Engineer: The starting design is a 65-residue minibinder: MRIRPFRNPLSDSSWALLTPDKDPDEIYVLEIFKSGTYKLYKQEDDKLIKIAESDDLDAVLRLVQ

Its target is an ACT domain-containing protein from Pseudomonadota: MKDVEIRLEDRPGALSAMAQALGAAGISIEGGGVWRVDGRAVAHFLFDAAAPASETLRARGFHVAAEHPVVSLRLDQETPGQLGLLTGMLGAAGINIAVQYSDHHGQLILVVDDPAGARAIAGAWMQAREARCEGDTDAGDRR

Structure prediction before any mutation:
């Protein structure tokens, strides 16, 4: 998965034109959003790493500012405050988060200044969560 | 090598990121148990793969390039 940063006009139809260009090329959007910042529309959209999203958009006259690697993980949706705990871990490790959204499958998506470090921290989070779940289910096995 | 401790609220262990000086794109993770055992993991794609477990920290750290 990759994040693509797109500069759109802040006017009616701008997002639709971009989405139609991708659809005509058979390219699926897997997550992201558009934000209005200082009278401009800044878009971040998630694509399969093999999808030619930037090339397609540029060929259609859209301004692609960058592509970014992403970090993804699944938080427990039933436990409040997990975003705060995870992002606190990243901050304590000196990792800055530039972009955050969710994909269409409920995964947390991050664009960070240290993708490898953030993946490792996310891995440690998931490793510890898995170990706790195994400990909880073993309590009844006696024989 | 660069060492960055971090807290993992789901774990009672101490944790650190290890980045080799010669290959800064490689990330290792050290888990430090209260018992004095060390586990070393290497980041592979989106997973941590355990590559060592020992009471000898120097032996574990020598595996980090």

How does the binder sit?

Analyst: Its strands lie against a largely helical target surface. Binder F6, N8 and P9 gather around target M89, while L10 reaches W125, A128, R129 and R132. Binder W15, L17, I27, V29, Q43 and L48 cover the alanine- and glycine-rich stretch from target A116 to A124, and R4 forms a salt bridge with target D114. All structures and binding effects here are computed predictions, not measurements.

Engineer: What does W15V do? That strand 2 tryptophan rests on target A124.

Analyst: The variant is predicted to bind far more weakly, and it has no reliable pose. Without one, the cause stays open.

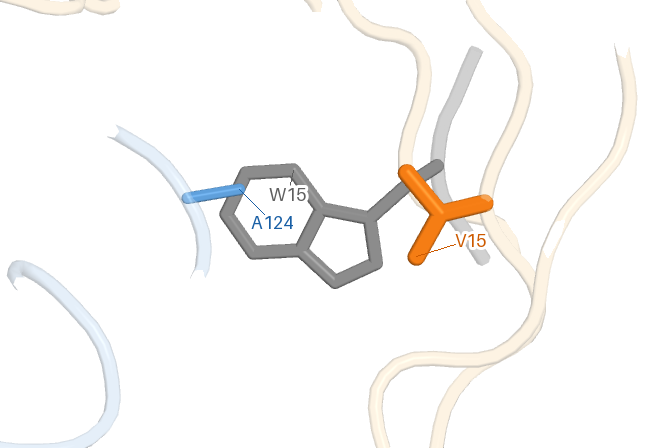
W15V beside target A124, with the old side chain gray, the new one orange and target residues blue. Here and below, any dashes link polar atoms that lie close in one sampled model; the description keeps to bonds found in a majority of the models.

Engineer: And V29W, where a strand 3 valine meets target A120?

Analyst: It is a much poorer predicted binder, with no dependable placement. Tryptophan probably needs more room than this spot against the helix offers.

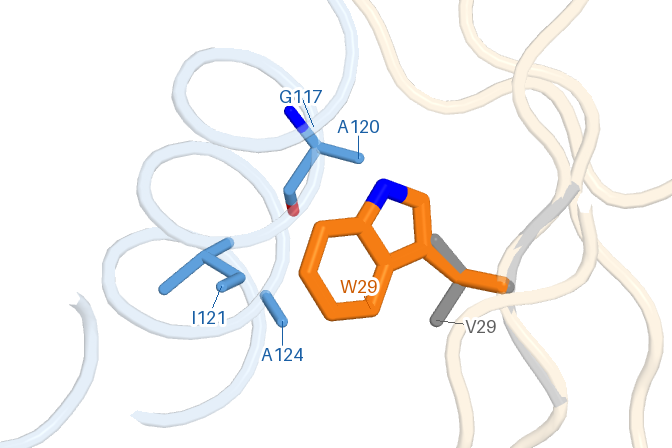
V29W laid onto the earlier pose, with target G117, A120, I121 and A124.

Engineer: K34R changes a loop lysine that has no lasting contact with the target.

Analyst: Predicted binding is essentially unchanged. Arginine keeps the charge and finds no steady partner either.

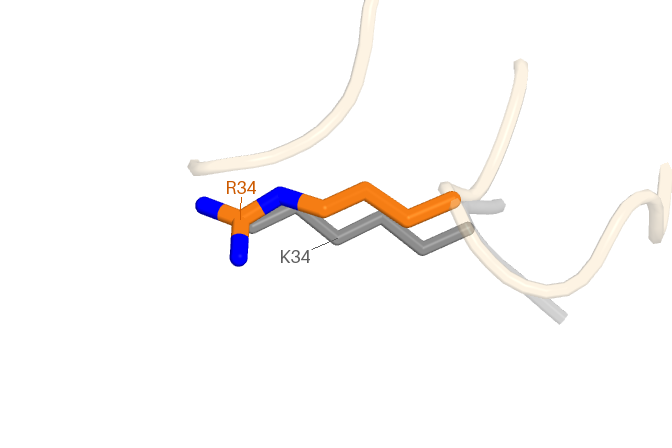
K34R, with no target residue near enough to draw.

Engineer: What about F6Y+P9A? Binder F6 touches target M89, I121 and A124, and P9 touches L85, M89 and W125.

Analyst: The pair is predicted to destabilize the complex, and the pose becomes uncertain. Adding a hydroxyl and removing a proline ring could each disturb this hydrophobic patch, but the variant cannot separate them.

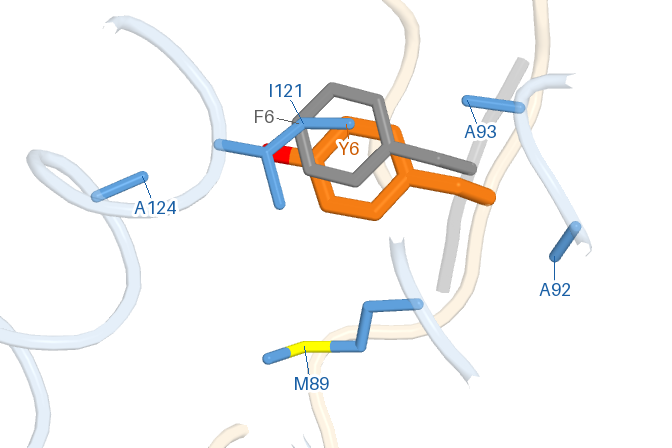
F6Y with target M89, A92, A93, I121 and A124.

Engineer: In R7Y+K39R, binder R7 only grazes target M89, and K39 has no regular partner. What happens?

Analyst: This variant is predicted to bind more tightly and becomes the working design. Y7 still grazes M89, R39 brushes target Q127, R142 and R143, and binder L17 loses target G117. Such light contacts don't explain the gain, and neither mutation can be credited alone.

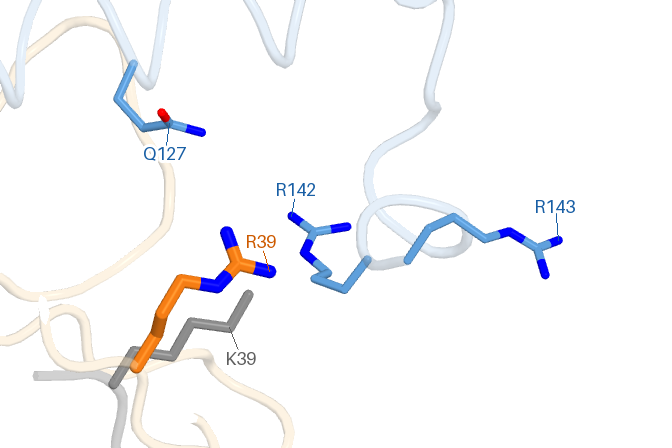
K39R with target Q127, R142 and R143.

Engineer: How does I27L compare? The strand 3 isoleucine lies against target A116 and A120.

Analyst: It is about level in predicted binding, so I27 stays. Leucine keeps A116 but loses A120, and binder F33 loses target R142. Either aliphatic shape seems acceptable.

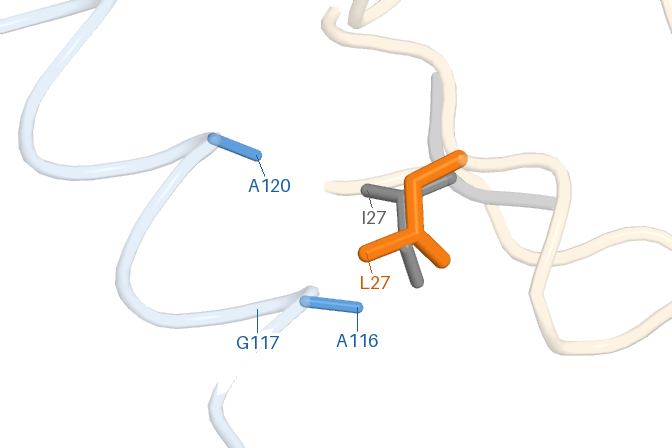
I27L with target A116, G117 and A120.

Engineer: Take R4H+Y41F. Binder R4 pairs with target D114 and hydrogen-bonds to the A93 backbone, while Y41 leans on target Q127.

Analyst: Together they give a poorer predicted binder. F41 still meets Q127, but H4 holds no steady contact. Histidine is shorter and mostly neutral, so the lost salt bridge is a plausible cause, though the mutations aren't separated.

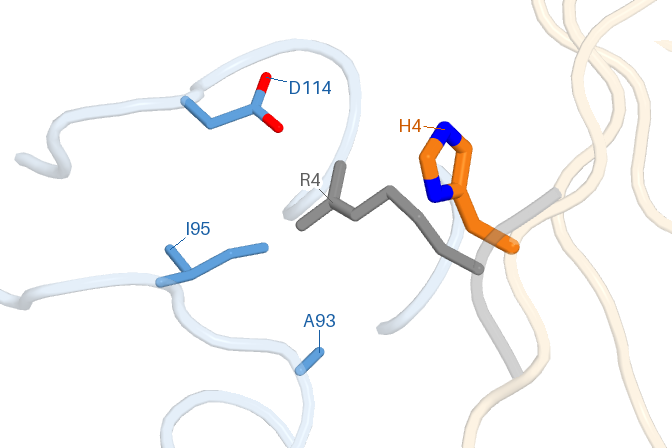
R4H with target A93, I95 and D114.

Engineer: What of N8K? The strand 1 asparagine touches target M89 and hydrogen-bonds to the A124 backbone.

Analyst: Weaker binding is predicted. Lysine touches M89 and A128 but loses the hydrogen bond. Despite some gains elsewhere, binder L10 also loses target R129 and R132. The short amide may help position this segment.

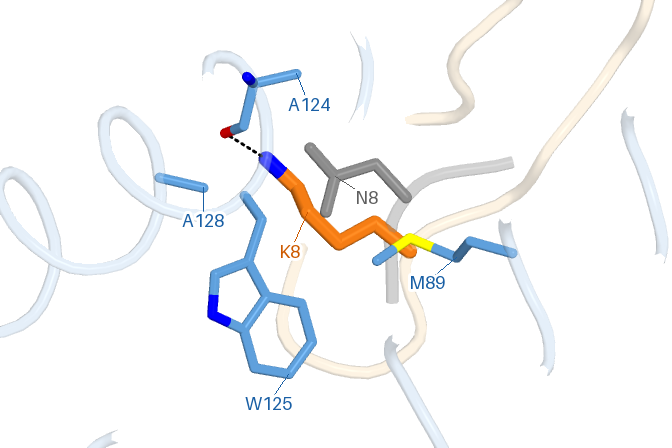
N8K with target M89, A124, W125 and A128.

Engineer: K50R alters a strand 5 lysine that just reaches target R143.

Analyst: The predicted stability of the complex hardly moves. Arginine brushes target Q127 instead, which suggests a peripheral position. K50 stays.

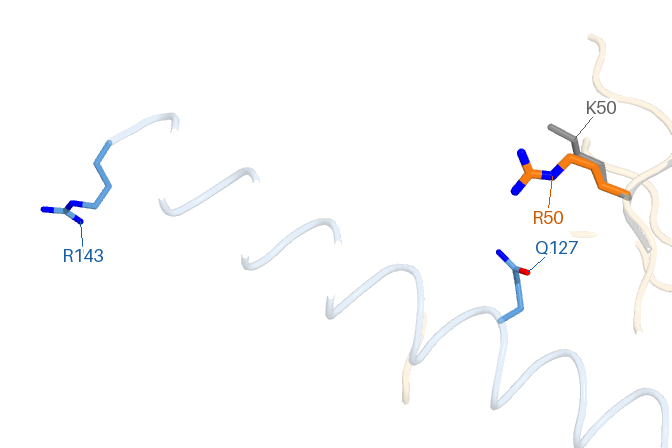
K50R with target Q127 and R143.

Engineer: And F6Y alone? In the working design, F6 still nestles against target M89, I121 and A124.

Analyst: It is predicted to destabilize the complex severely, leaving no trustworthy pose. The only addition is a hydroxyl, which probably lacks room or a polar partner here. It may also have contributed to the loss with F6Y+P9A.

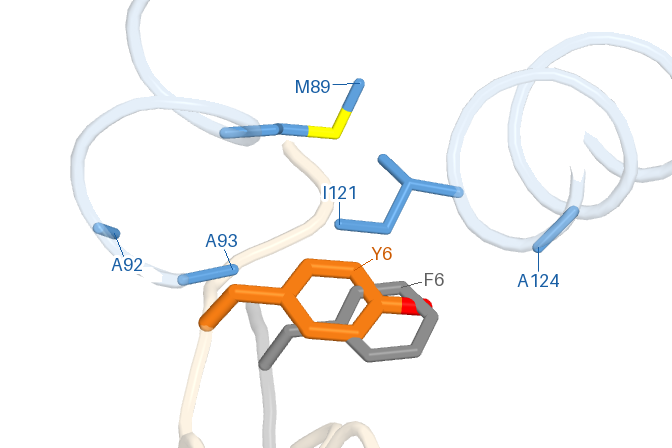
F6Y with target M89, A92, A93, I121 and A124.

Engineer: N8L replaces the asparagine that contacts target M89 and the A124 backbone with a similarly sized hydrophobe.

Analyst: That makes a poorer predicted binder. Leucine touches target M89, A124 and W125, but its side chain cannot hydrogen-bond. Both replacements lose that bond, so it likely matters more than added packing.

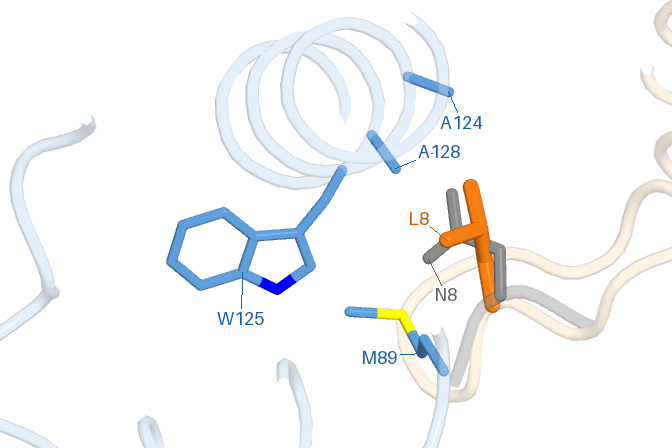
N8L with target M89, A124, W125 and A128.

Engineer: What does S11L do to the loop, where serine skims target A128?

Analyst: It is predicted to bind about as tightly, and S11 stays. Leucine settles against A128, while binder R4 and L17 gain packing with target A93 and G117. More contact brings no evident benefit here.

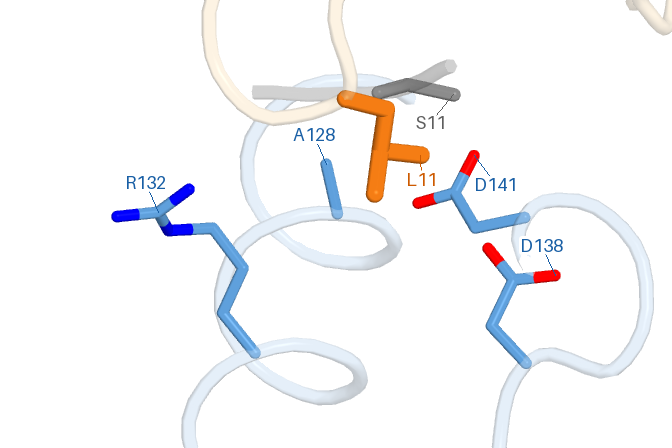
S11L with target A128, R132, D138 and D141.

Engineer: How about W15E, putting an acid where tryptophan rests on target A124?

Analyst: Tighter binding is predicted, and W15E joins the working design. Glutamate only grazes A124. Binder L48 gains a backbone hydrogen bond to target Q127, and R4 and L17 gain packing with A93 and G117, while F6, F33 and Q43 lose A124, R142 and R119, respectively. The interface may be resettling, but reduced bulk alone can't explain it, since valine fared badly in the starting design.

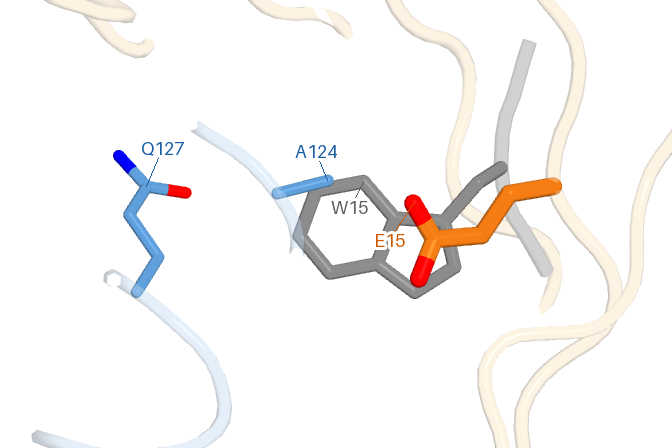
W15E with target A124 and Q127.

Engineer: P5D changes a strand 1 proline in light contact with target A92 and A93.

Analyst: Predicted binding is far weaker, and no convincing pose emerges. Proline may shape the backbone between binder R4 and F6, or a charge may be unwelcome beside those alanines.

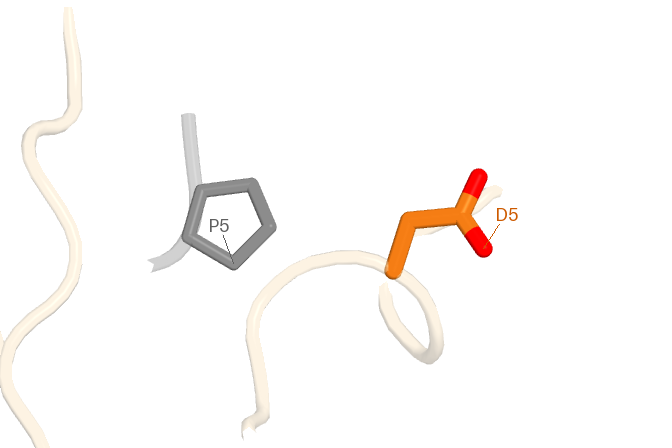
P5D laid onto the earlier pose, with no target residue near enough to draw.

Engineer: And Y41Q, where the strand 4 tyrosine leans on target Q127?

Analyst: It is neither a better nor a poorer predicted binder, so Y41 remains. Glutamine hydrogen-bonds to Q127, and binder I27 and Q43 gain target G117 and R119. A polar contact can apparently stand in for the ring.

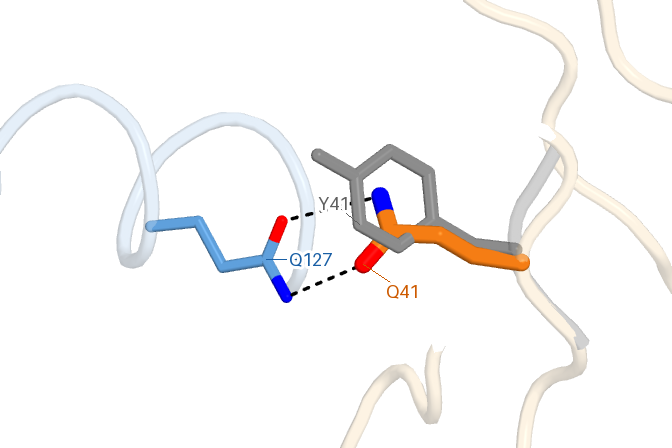
Y41Q with target Q127.

Engineer: What happens with P9G? That loop proline sits against target L85 and M89.

Analyst: The complex is predicted to be greatly destabilized, with no reliable pose. Glycine removes both a nonpolar surface and a backbone restraint. Alanine, tried alongside F6Y, also lacks the ring, so proline itself probably matters.

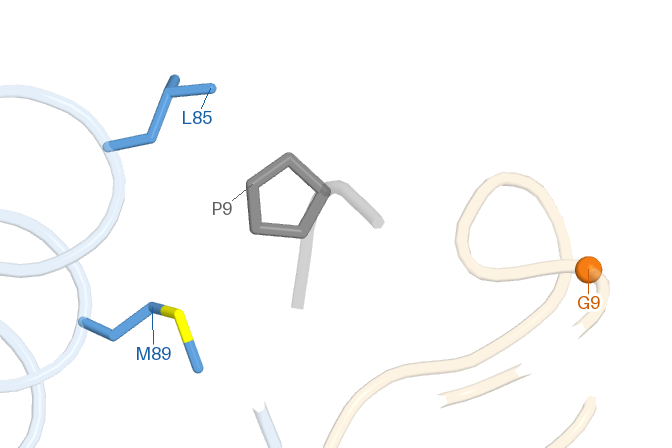
P9G laid onto the earlier pose, with target L85 and M89.

Engineer: Q43A shortens a strand 4 glutamine that touches target A120. How does it fare?

Analyst: It is a better predicted binder and enters the working design. Alanine keeps A120. Binder Y41 gains a hydrogen bond to target Q127, and loop residues D45 and D46 reach R119 and M126, although V29 loses A120 and L48 loses Q127. The smaller side chain may let that loop approach the helix.

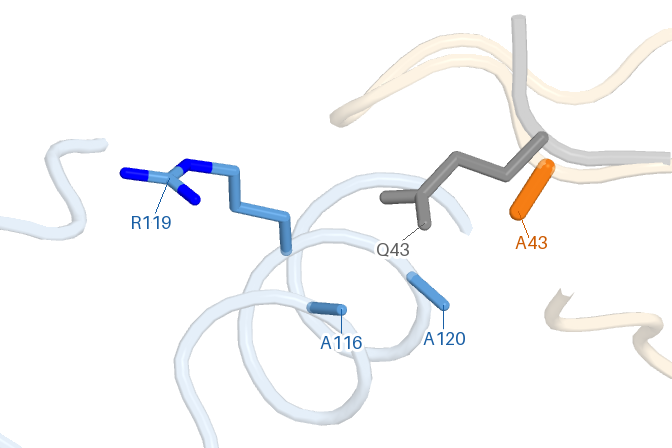
Q43A with target A116, R119 and A120.

Engineer: Which design is best overall?

Analyst: The one carrying R7Y+W15E+K39R+Q43A. It is predicted to bind far more tightly than the start, with a confidently modelled interface. Its sequence is: MRIRPFYNPLSDSSEALLTPDKDPDEIYVLEIFKSGTYRLYKAEDDKLIKIAESDDLDAVLRLVQ

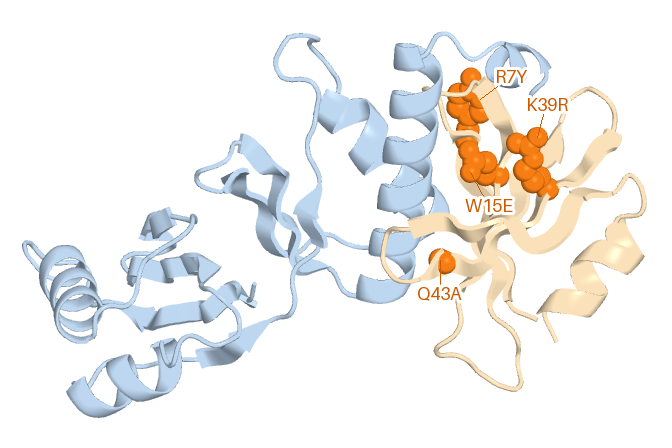
The final complex, with the target pale blue, the binder pale orange and side chains that differ from the start as orange spheres.

Engineer: What does this target want from a binder?

Analyst: The predictions favor phenylalanine at binder position 6 and proline at 9, against target L85, M89 and I121. They favor asparagine at 8 for the A124 backbone, proline at 5, and probably arginine at 4 for D114. Along the target helix, aliphatic L10, L17, I27 and L48 supply packing, alanine is preferred to glutamine at 43, and glutamate to tryptophan at 15. Position 41 accepts tyrosine or glutamine beside Q127, while Y7 and R39 are supported only as a pair.

The final model also joins binder S13, S14 and I32 to target R143 through backbone hydrogen bonds, and E31 to R142 through a salt bridge, though no variant tests these directly. The predictions argue against tyrosine at 6, valine at 15, tryptophan at 29, aspartate at 5, glycine at 9, and trading the hydrogen bond at 8 for more packing.